The target, a transcription activator GCR1-like domain-containing protein from Mucorales: MSRSLISVTDVWREYSVGLAGKPSIKSMEEQYGADWGKVDNRTESRFFTRRLPLYKKIESLSNERGISCEEAAQFLEFRRVSDKLSINQMCKLVADNQI

The starting antibody Fv: VH: EVKLEESGGGLVQPGGSMKLSCAASGFAFSLISLDWVRQSPEKGLEWVAEISKLYGEIAIHYAESVKGRFTVSRDDSKSSVYLQMNSLRAEDTGIYYCSGLFGEYWGQGTLVTVSA VL: QVVLTQSPGIMSASPGEKVTITCSASSSVKAMYWFQQKPGTSPKLWIYSASKLASGVPARFRGSGSGTSYSLTISRMEAEDAATYYCQQNYGGLWTFGGGTKLEIK

Folding the sequences together gives this model.
Amino acid sequence: MSRSLISVTDVWREYSVGLAGKPSIKSMEEQYGADWGKVDNRTESRFFTRRLPLYKKIESLSNERGISCEEAAQFLEFRRVSDKLSINQMCKLVADNQI
Amino acid sequence: EVKLEESGGGLVQPGGSMKLSCAASGFAFSLISLDWVRQSPEKGLEWVAEISKLYGEIAIHYAESVKGRFTVSRDDSKSSVYLQMNSLRAEDTGIYYCSGLFGEYWGQGTLVTVSA
Amino acid sequence: QVVLTQSPGIMSASPGEKVTITCSASSSVKAMYWFQQKPGTSPKLWIYSASKLASGVPARFRGSGSGTSYSLTISRMEAEDAATYYCQQNYGGLWTFGGGTKLEIK
């Protein structure tokens, strides 16, 4: 997983499609379940767990608004930029149901 | 705070052309999907076109009633979206709104009158 | 090609009355929106995801429905609620609006 991503849309692209020739995080989760990060090391599992609420929020927002997941990610990126939030802050707010 | 402002409306003859502008102010224009929506007494609100930009790629959709006659474009350096309207018909008369972020933001509208 | 049919086209209500406006879809809708518009102003997002109130919308408003049948309800009509209400859905990036319901205060 990349630690340098700063936009919700890029985080979603890594999850859904994959970046830099790497497999998508979604396909890794489907193949290995929630433990896919533990195959490599414990740090990757913690990082995935922190971002999971954001992935799920994108999916739920897509269904709620009747828009694509890519459009939902863009909606959340607009919110993130408007509120001057980092990706980590965004993940925390989503996990706490503040968003 | 996002503000949208339409301009360029006016009186035009059937078969004529007109270009509308939607200027965005505030912030993060490159993150806003924009839709053109028109309104007339006869048809109420009617969606016209969408322009979005995802991963640097522009996606555009048109209502069937305007396909081939209307063209939407964007200029990120000017924080603006444009609607080029050609081969105008009387039924194109109405107030044209630009709307941002799937209906969260609306401009004040600009009136287009297509009349001989 | 979803057609949204609103009912009634026009109605009046006295202050304090319960108001119900309906929107019927020709095929199943995933996400229904409602917009409020007052004369001389732009539409405002009022309800999204069938039942969620947009920011600043008074709690007396309620949205409900699923599938092809949706409604907007005002528990107690107020003078400021007089407006035209439009239902709207998004299908594959294409917007479809209902014909509107003009709500007047008696």
């Amino acid at each position: 997983m990349s630690r340098s991503l700063i936009s919700v849309t890029d985080v979603w692209r890594e999850y859904s499609v994959g970046l830099a020739g790497k497999p998508s995080i979604k396909s890794m989760e489907e193949q290995y379940g929630a433990d896919w990060g533990k195959v490599d090391n414990r740090t990757e599992s913690r990082f995935f767990t922190r971002r999971l609420p954001l992935y799920k929020k994108i999916e739920s927002l897509s269904n709620e608004r009747g828009i694509s997941c890519e459009e939902a990610a863009q909606f959340l990126e607009f919110r993130r930029v408007s509120d001057k939030l980092s990706i980590n802050q965004m993940c925390k707010l989503v996990a706490d149901n503040q968003i | 705070e996002v503000k949208l402002e339409e301009s360029g409306g006016g009186l035009v003859q059937p078969g004529g052309s007109m270009k509308l502008s939607c200027a965005a102010s505030g912030f993060a224009f490159s993150l806003i999907s924009l839709d053109w929506v028109r309104q007339s007494p006869e048809k109420g609100l009617e969606w016209v076109a969408e322009i979005s930009k995802l991963y640097g790629e522009i996606a555009i959709h048109y209502a069937e009633s305007v396909k081939g006659r209307f063209t939407v474009s964007r200029d990120d350096s000017k924080s603006s979206v444009y609607l080029q309207m050609n081969s105008l018909r009387a039924e194109d008369t109405g107030i044209y709104y630009c709307s941002g972020l799937f209906g969260e933001y609306w401009g004040q509208g600009t009136l287009v009158t297509v009349s001989a | 090609q979803v057609v949204l049919t609103q009912s009634p086209g026009i109605m009046s209500a006295s202050p304090g009355e319960k108001v119900t406006i309906t929107c019927s879809a020709s095929s199943s809708v995933k996400a229904m929106y409602w917009f409020q518009q007052k004369p001389g102003t732009s539409p405002k997002l009022w309800i999204y995801s069938a039942s969620k109130l947009a920011s600043g919308v008074p709690a007396r408003f309620r949205g409900s429905g699923s599938g092809t049948s949706y409604s907007l309800t005002i528990s107690r009509m107020e003078a400021e609620d007089a407006a035209t209400y439009y239902c709207q859905q998004n299908y594959g990036g294409l917007w479809t609006f209902g014909g509107g319901t003009k709500l007047e205060i008696k």

The site is mostly helical. Target Phe75, Phe78 and Val81 form a hydrophobic patch, while Glu64, Arg65, Glu70 and Glu71 flank a loop from Gly66 to Ser68. Binder residues are marked heavy or light and numbered sequentially along each chain; unmarked residues are the target's. All structures and changes in binding here come from computation, not measurement.

Problem 1. Heavy Lys53 makes a backbone hydrogen bond to Gln74, heavy Phe102 touches Ile67, Glu71 and Phe75, and light Tyr33 hydrogen-bonds to Arg65's backbone. What follows from mutating heavy lysine 53 to glutamine, heavy phenylalanine 102 to lysine and light tyrosine 33 to glutamine?

Solution. The trial ranks far worse, with no reliable bound structure. Losing two aromatic contacts may be responsible.

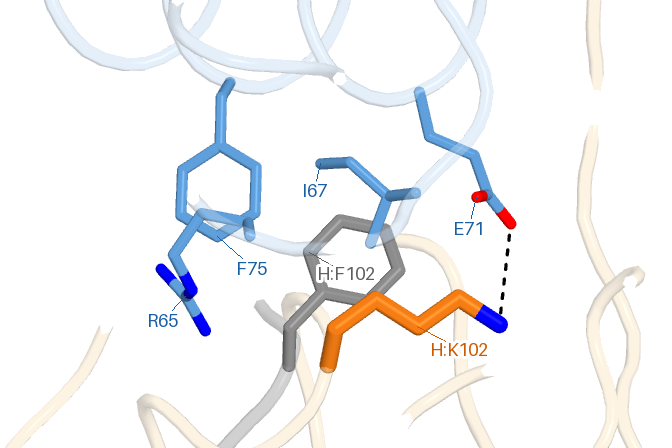
Heavy phenylalanine 102 to lysine near Ile67, Glu71 and Phe75, with the old side chain gray, the new orange and the target blue. These views use one predicted model apiece and draw its polar contacts as dashes; the description keeps to bonds found in a majority of the models.

Problem 2. Light Asn90 grazes Arg65, Gly66 and Ile67; light Gly92 has no lasting contact. What about light asparagine 90 to arginine with light glycine 92 to asparagine?

Solution. Predicted binding is stronger, and this becomes the parent sequence. Light Arg90 rests against Ile67 and forms a salt bridge with Glu71, plausibly the source of the gain. Light Asn92 makes no lasting contact, while light Lys30 now reaches Asn63.

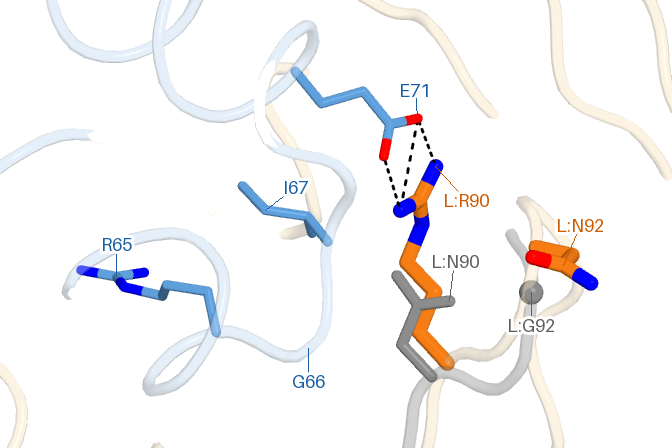
Light asparagine 90 to arginine and glycine 92 to asparagine, with Ile67 and Glu71.

Problem 3. Light Ala31 and light Tyr48 touch Arg65; heavy Ser33 lacks a steady partner. How do heavy serine 33 to tyrosine, light alanine 31 to lysine and light tyrosine 48 to serine fare?

Solution. They come out far behind in the prediction, and the antibody's placement is uncertain. Arg65 may suffer from losing a neighboring ring and gaining a like charge nearby.

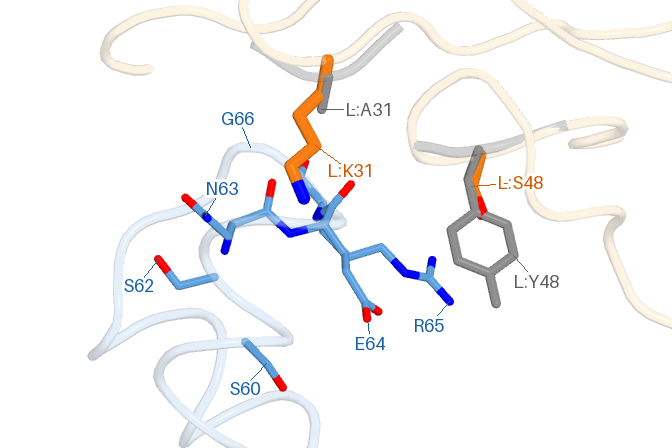
Light alanine 31 to lysine and tyrosine 48 to serine near Arg65, on the parent's pose.

Problem 4. Heavy Phe102 touches Ile67, Glu71 and Phe75, and light Lys30 touches Asn63. What do heavy phenylalanine 102 to tyrosine and light lysine 30 to arginine do?

Solution. The ranking is about level, so neither is kept. The tyrosine preserves the ring's contacts. The arginine meets Gly66 and hydrogen-bonds to Asn63 and Ser62's backbone, without evident benefit.

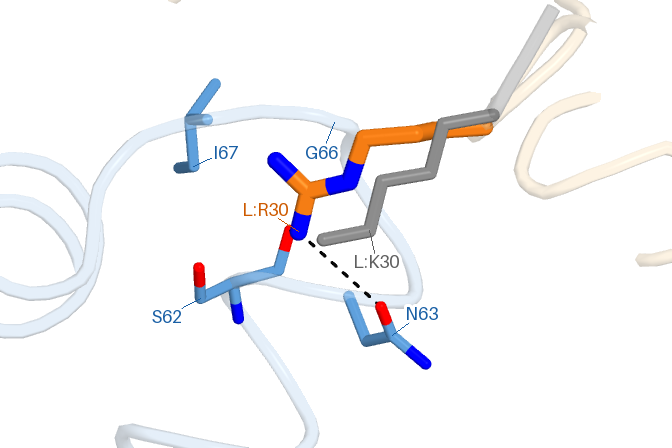
Light lysine 30 to arginine, with Ser62, Asn63 and Gly66.

Problem 5. Heavy Phe102 has those same partners, and light Tyr48 lies against Arg65. What happens with heavy phenylalanine 102 to proline and light tyrosine 48 to phenylalanine?

Solution. Predicted binding is much weaker, and no dependable pose emerges. Proline removes an aromatic surface and may distort CDR-H3, though the lost hydroxyl could also matter.

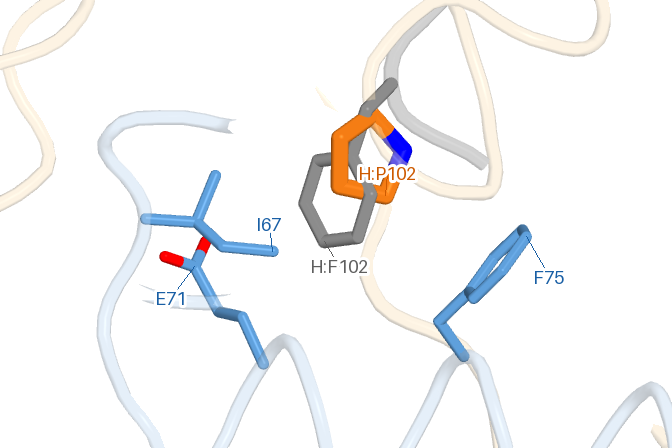
Heavy phenylalanine 102 to proline, with Ile67, Glu71 and Phe75.

Problem 6. Heavy Ala28 touches Phe78, heavy Leu101 touches Phe75 and Phe78, heavy Phe102 is as before, and heavy Glu104 pairs with Arg65. What comes of the heavy mutations alanine 28 to proline, leucine 101 to asparagine, phenylalanine 102 to tyrosine and glutamate 104 to aspartate?

Solution. The modelled interface improves, and all four enter the parent sequence. The proline shifts to Val81, the asparagine retains only Phe75, and the tyrosine and aspartate preserve their contacts. These changes do not explain the gain; better-set loops might.

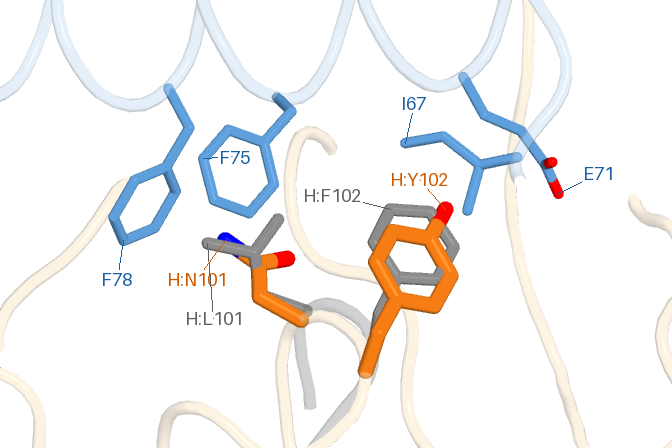
Heavy phenylalanine 102 to tyrosine and leucine 101 to asparagine, with Ile67, Phe75 and Phe78.

Problem 7. Light Lys30 touches Asn63, while light Tyr91 and light Trp95 lack steady contacts. Where do the light mutations lysine 30 to arginine, tyrosine 91 to aspartate and tryptophan 95 to alanine lead?

Solution. The trial ranks better, and all three are carried forward. Light Arg30 hydrogen-bonds to Ser62, Asn63 and Ile67's backbone, light Asp91 grazes Gly66, and light Ala95 stays uninvolved. Light Asn92 gains a backbone-to-backbone hydrogen bond with Gly66, while light Arg90 loses its salt bridge. Since trial 4 included the same arginine without gain, its companions may help the light chain settle against the loop.

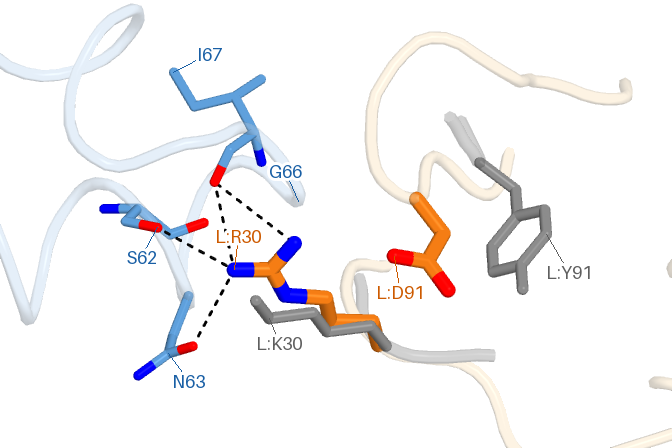
Light lysine 30 to arginine and tyrosine 91 to aspartate, with Ser62, Asn63, Gly66 and Ile67.

Problem 8. Heavy Ile32 touches Phe78, and heavy Ser33 now brushes Gln74. What about heavy isoleucine 32 to leucine with heavy serine 33 to alanine?

Solution. The predicted effect is roughly neutral, and the parent sequence stays. Leucine still meets Phe78, apparently an equivalent hydrophobic contact, and heavy Leu31 picks up Gln74.

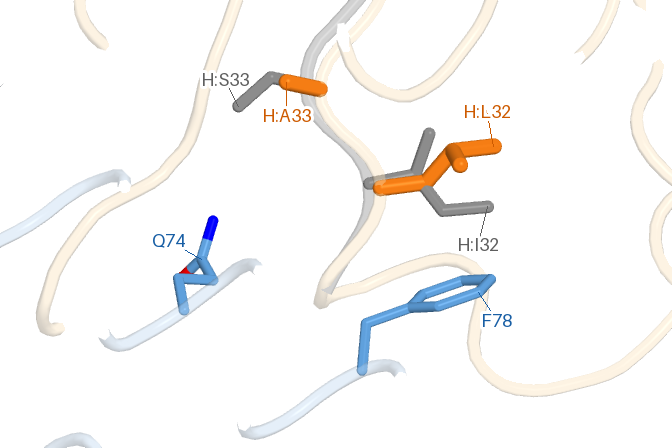
Heavy isoleucine 32 to leucine and serine 33 to alanine, with Gln74 and Phe78.

Problem 9. Heavy Leu54 touches Glu70, Glu71 and Gln74, heavy Tyr55 hydrogen-bonds to Thr9's backbone, heavy Asp104 pairs with Arg65, and light Arg90 skims the loop. How do heavy leucine 54 to phenylalanine, heavy tyrosine 55 to serine, heavy aspartate 104 to phenylalanine and light arginine 90 to glutamate fare?

Solution. They rank far worse, leaving no trustworthy pose. Likely costs include removing Arg65's charge partner and the tyrosine's reach to Thr9.

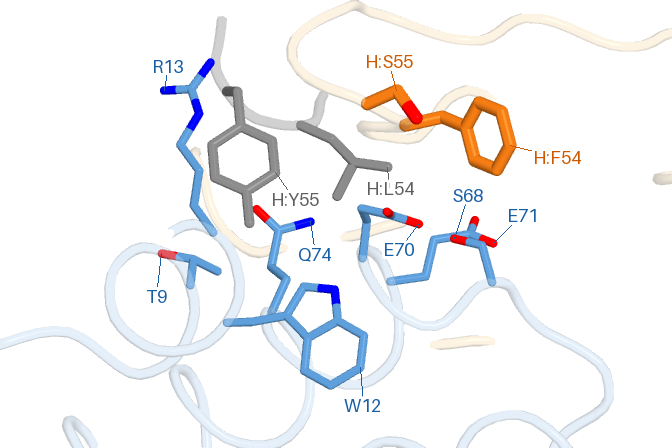
Heavy leucine 54 to phenylalanine and tyrosine 55 to serine near Thr9 and Glu70, on the parent's pose.

Problem 10. Heavy Asn101 touches Phe75; light Arg30 hydrogen-bonds to Ser62, Asn63 and Ile67. What follows from heavy asparagine 101 to leucine and light arginine 30 to leucine?

Solution. The modelled interface deteriorates sharply. Heavy Leu101 regains Phe78 and light Asn92 bonds to Ser68's backbone, but light Leu30 only touches Gyl66's position in the loop. Earlier parents tolerate heavy Leu101, so the arginine's lost hydrogen bonds are the likelier cause.

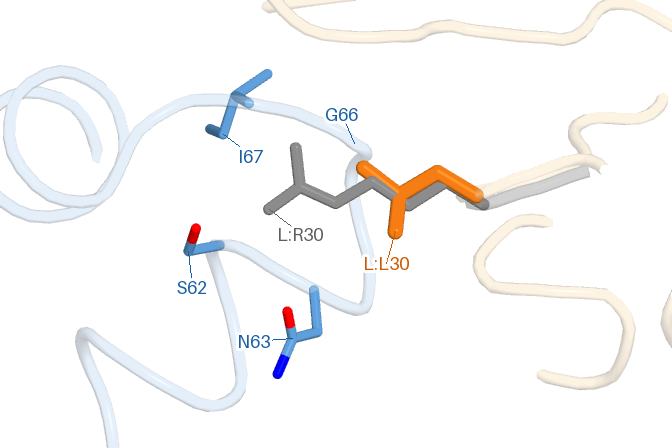
Light arginine 30 to leucine, with Ser62, Asn63, Gly66 and Ile67.

Problem 11. Heavy Leu54 lies against Glu70, Glu71 and Gln74, light Arg90 skims the loop, and light Asn92 bonds to Gly66. What results from heavy leucine 54 to histidine, light arginine 90 to serine and light asparagine 92 to leucine?

Solution. The predicted effect is strongly negative. With no settled pose, disturbed packing on the helix or a reshaped CDR-L3 are only guesses.

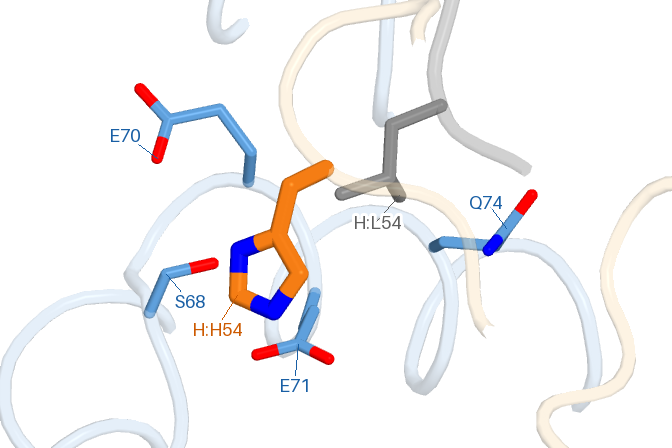
Heavy leucine 54 to histidine near Glu70, Glu71 and Gln74, on the parent's pose.

Problem 12. Heavy Leu31 touches Glu77, Phe78 and Val81; light Tyr48, Lys52 and Asn92 engage target Arg65, Glu64 and Gly66 respectively. What about heavy leucine 31 to histidine, light tyrosine 48 to lysine, light lysine 52 to arginine and light asparagine 92 to glutamine?

Solution. The variant falls far behind in the prediction and cannot be placed reliably. Histidine may suit the hydrophobic patch poorly, and the new lysine may repel Arg65.

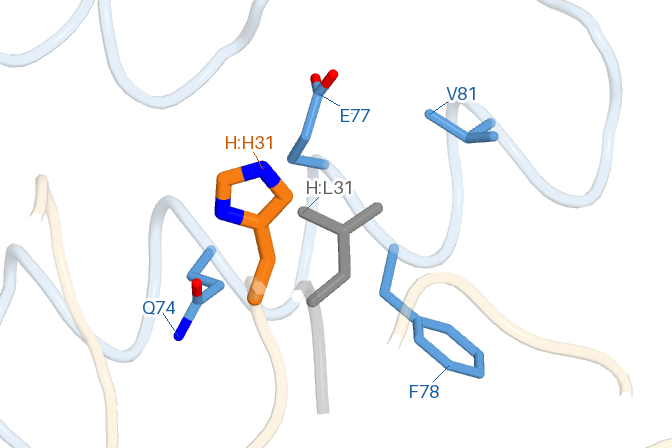
Heavy leucine 31 to histidine near Glu77, Phe78 and Val81, on the parent's pose.

Problem 13. Heavy Ile32 touches Phe78; heavy Ile58 and light Met32 have no stable contacts. What do heavy isoleucine 32 to leucine, heavy isoleucine 58 to leucine and light methionine 32 to leucine do?

Solution. Predicted binding is about the same, and none is kept. Phe78 keeps its partner and gains heavy Pro28, while heavy Leu31 reaches Gln74. These conservative swaps probably alter little chemically.

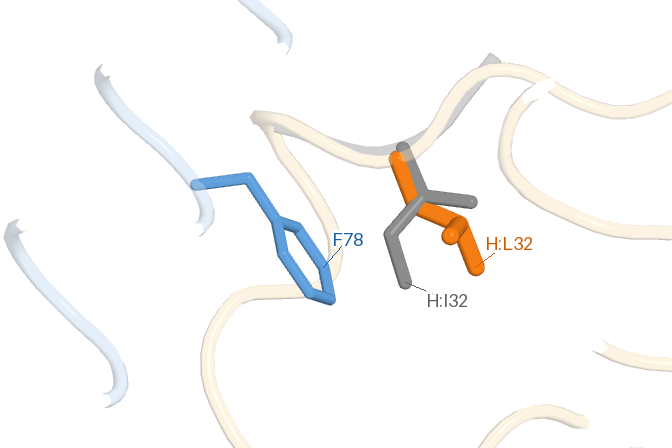
Heavy isoleucine 32 to leucine, with Phe78.

Problem 14. Heavy Ile32 meets Phe78, light Arg30 bonds to Ser62, Asn63 and Ile67, and light Arg90 brushes the loop. How do heavy isoleucine 32 to leucine, light arginine 30 to lysine and light arginine 90 to tyrosine rank?

Solution. They rank far worse, with no convincing pose. The leucine appears in two neutral trials, so suspicion falls on the light chain: lysine offers fewer hydrogen bonds, and tyrosine may crowd the loop.

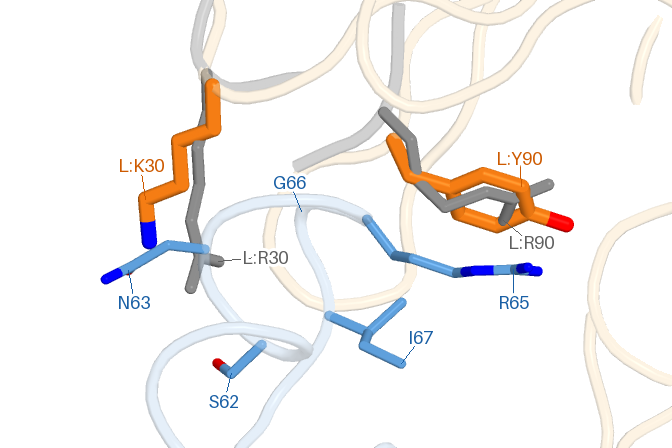
Light arginine 30 to lysine and arginine 90 to tyrosine, with Ser62, Asn63 and Ile67.

Problem 15. Heavy Leu31, Tyr102 and Tyr105 cover the hydrophobic patch, and heavy Leu54 touches Glu70, Glu71 and Gln74. What comes of the heavy mutations leucine 31 to tyrosine, leucine 54 to histidine, tyrosine 102 to isoleucine and tyrosine 105 to isoleucine?

Solution. Predicted binding is far weaker. Both isoleucines retain their contacts, but heavy Tyr31 loses Phe78 and Val81, and heavy His54 loses Gln74. Despite some gains elsewhere, the Arg65 salt bridge and the hydrogen bond to Asn63 vanish, suggesting a poorer overall fit.

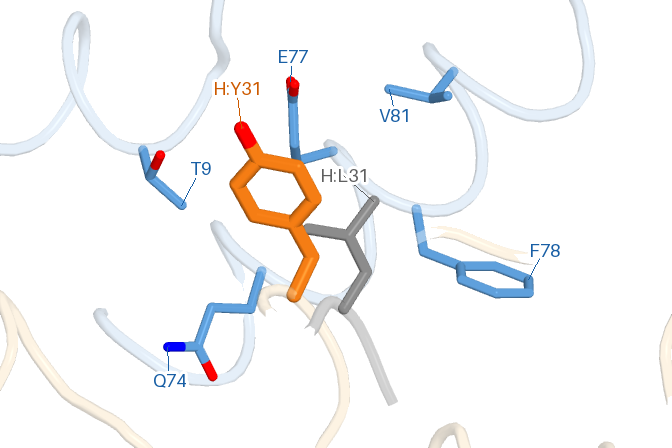
Heavy leucine 31 to tyrosine, with Glu77, Phe78 and Val81.

Problem 16. Heavy Ser52 grazes Glu71, and light Met32 has no lasting contact. What about heavy serine 52 to valine with light methionine 32 to leucine?

Solution. The ranking hardly moves, and the parent sequence stands. Heavy Tyr102 regains Glu71, but both mutated residues remain peripheral, which probably explains the tie.

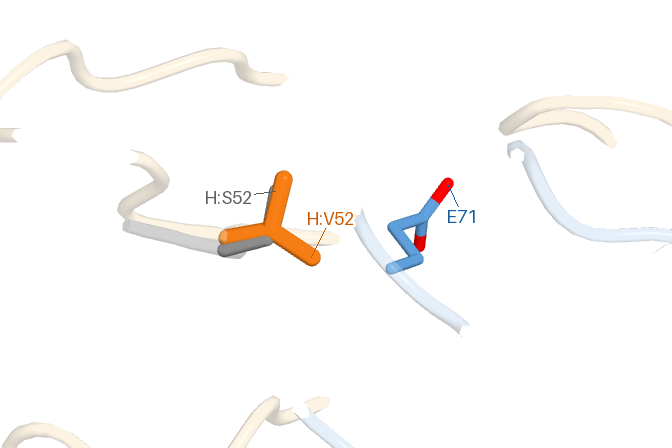
Heavy serine 52 to valine, with Glu71.

The best design combines trials 2, 6 and 7 and ranks far better than the start, with moderate confidence in its predicted interface: VH: EVKLEESGGGLVQPGGSMKLSCAASGFPFSLISLDWVRQSPEKGLEWVAEISKLYGEIAIHYAESVKGRFTVSRDDSKSSVYLQMNSLRAEDTGIYYCSGNYGDYWGQGTLVTVSA VL: QVVLTQSPGIMSASPGEKVTITCSASSSVRAMYWFQQKPGTSPKLWIYSASKLASGVPARFRGSGSGTSYSLTISRMEAEDAATYYCQQRDNGLATFGGGTKLEIK

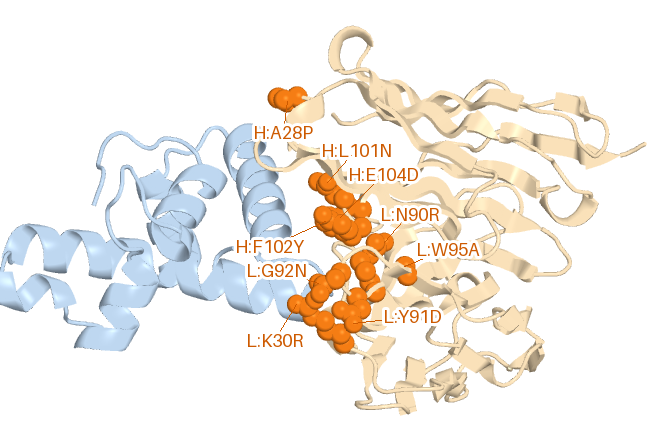
The final complex, with the target pale blue, the binder pale orange and side chains that differ from the start as orange spheres.

No mutation is tested alone, so the advice is inferred. The predictions favor nonpolar or aromatic side chains around Phe78 and Val81, supplied by heavy Phe27, Leu31, Ile32 (or leucine) and Tyr105. They favor phenylalanine or tyrosine at heavy 102 against Ile67 and Phe75, with heavy Leu54 and heavy Tyr55 beside Glu70. Arg65 appears to want an acid at heavy 104 and tyrosines at light 33 and 48. The stretch from Ser62 to Ile67 is best served by hydrogen bonds from light Arg30 and the backbone of light Asn92.

The predictions disfavor combinations that put lysine beside Arg65, remove its acidic partner, replace light Arg30, or give up the leucines at heavy 31 and 54 or the aromatic ring at heavy 102.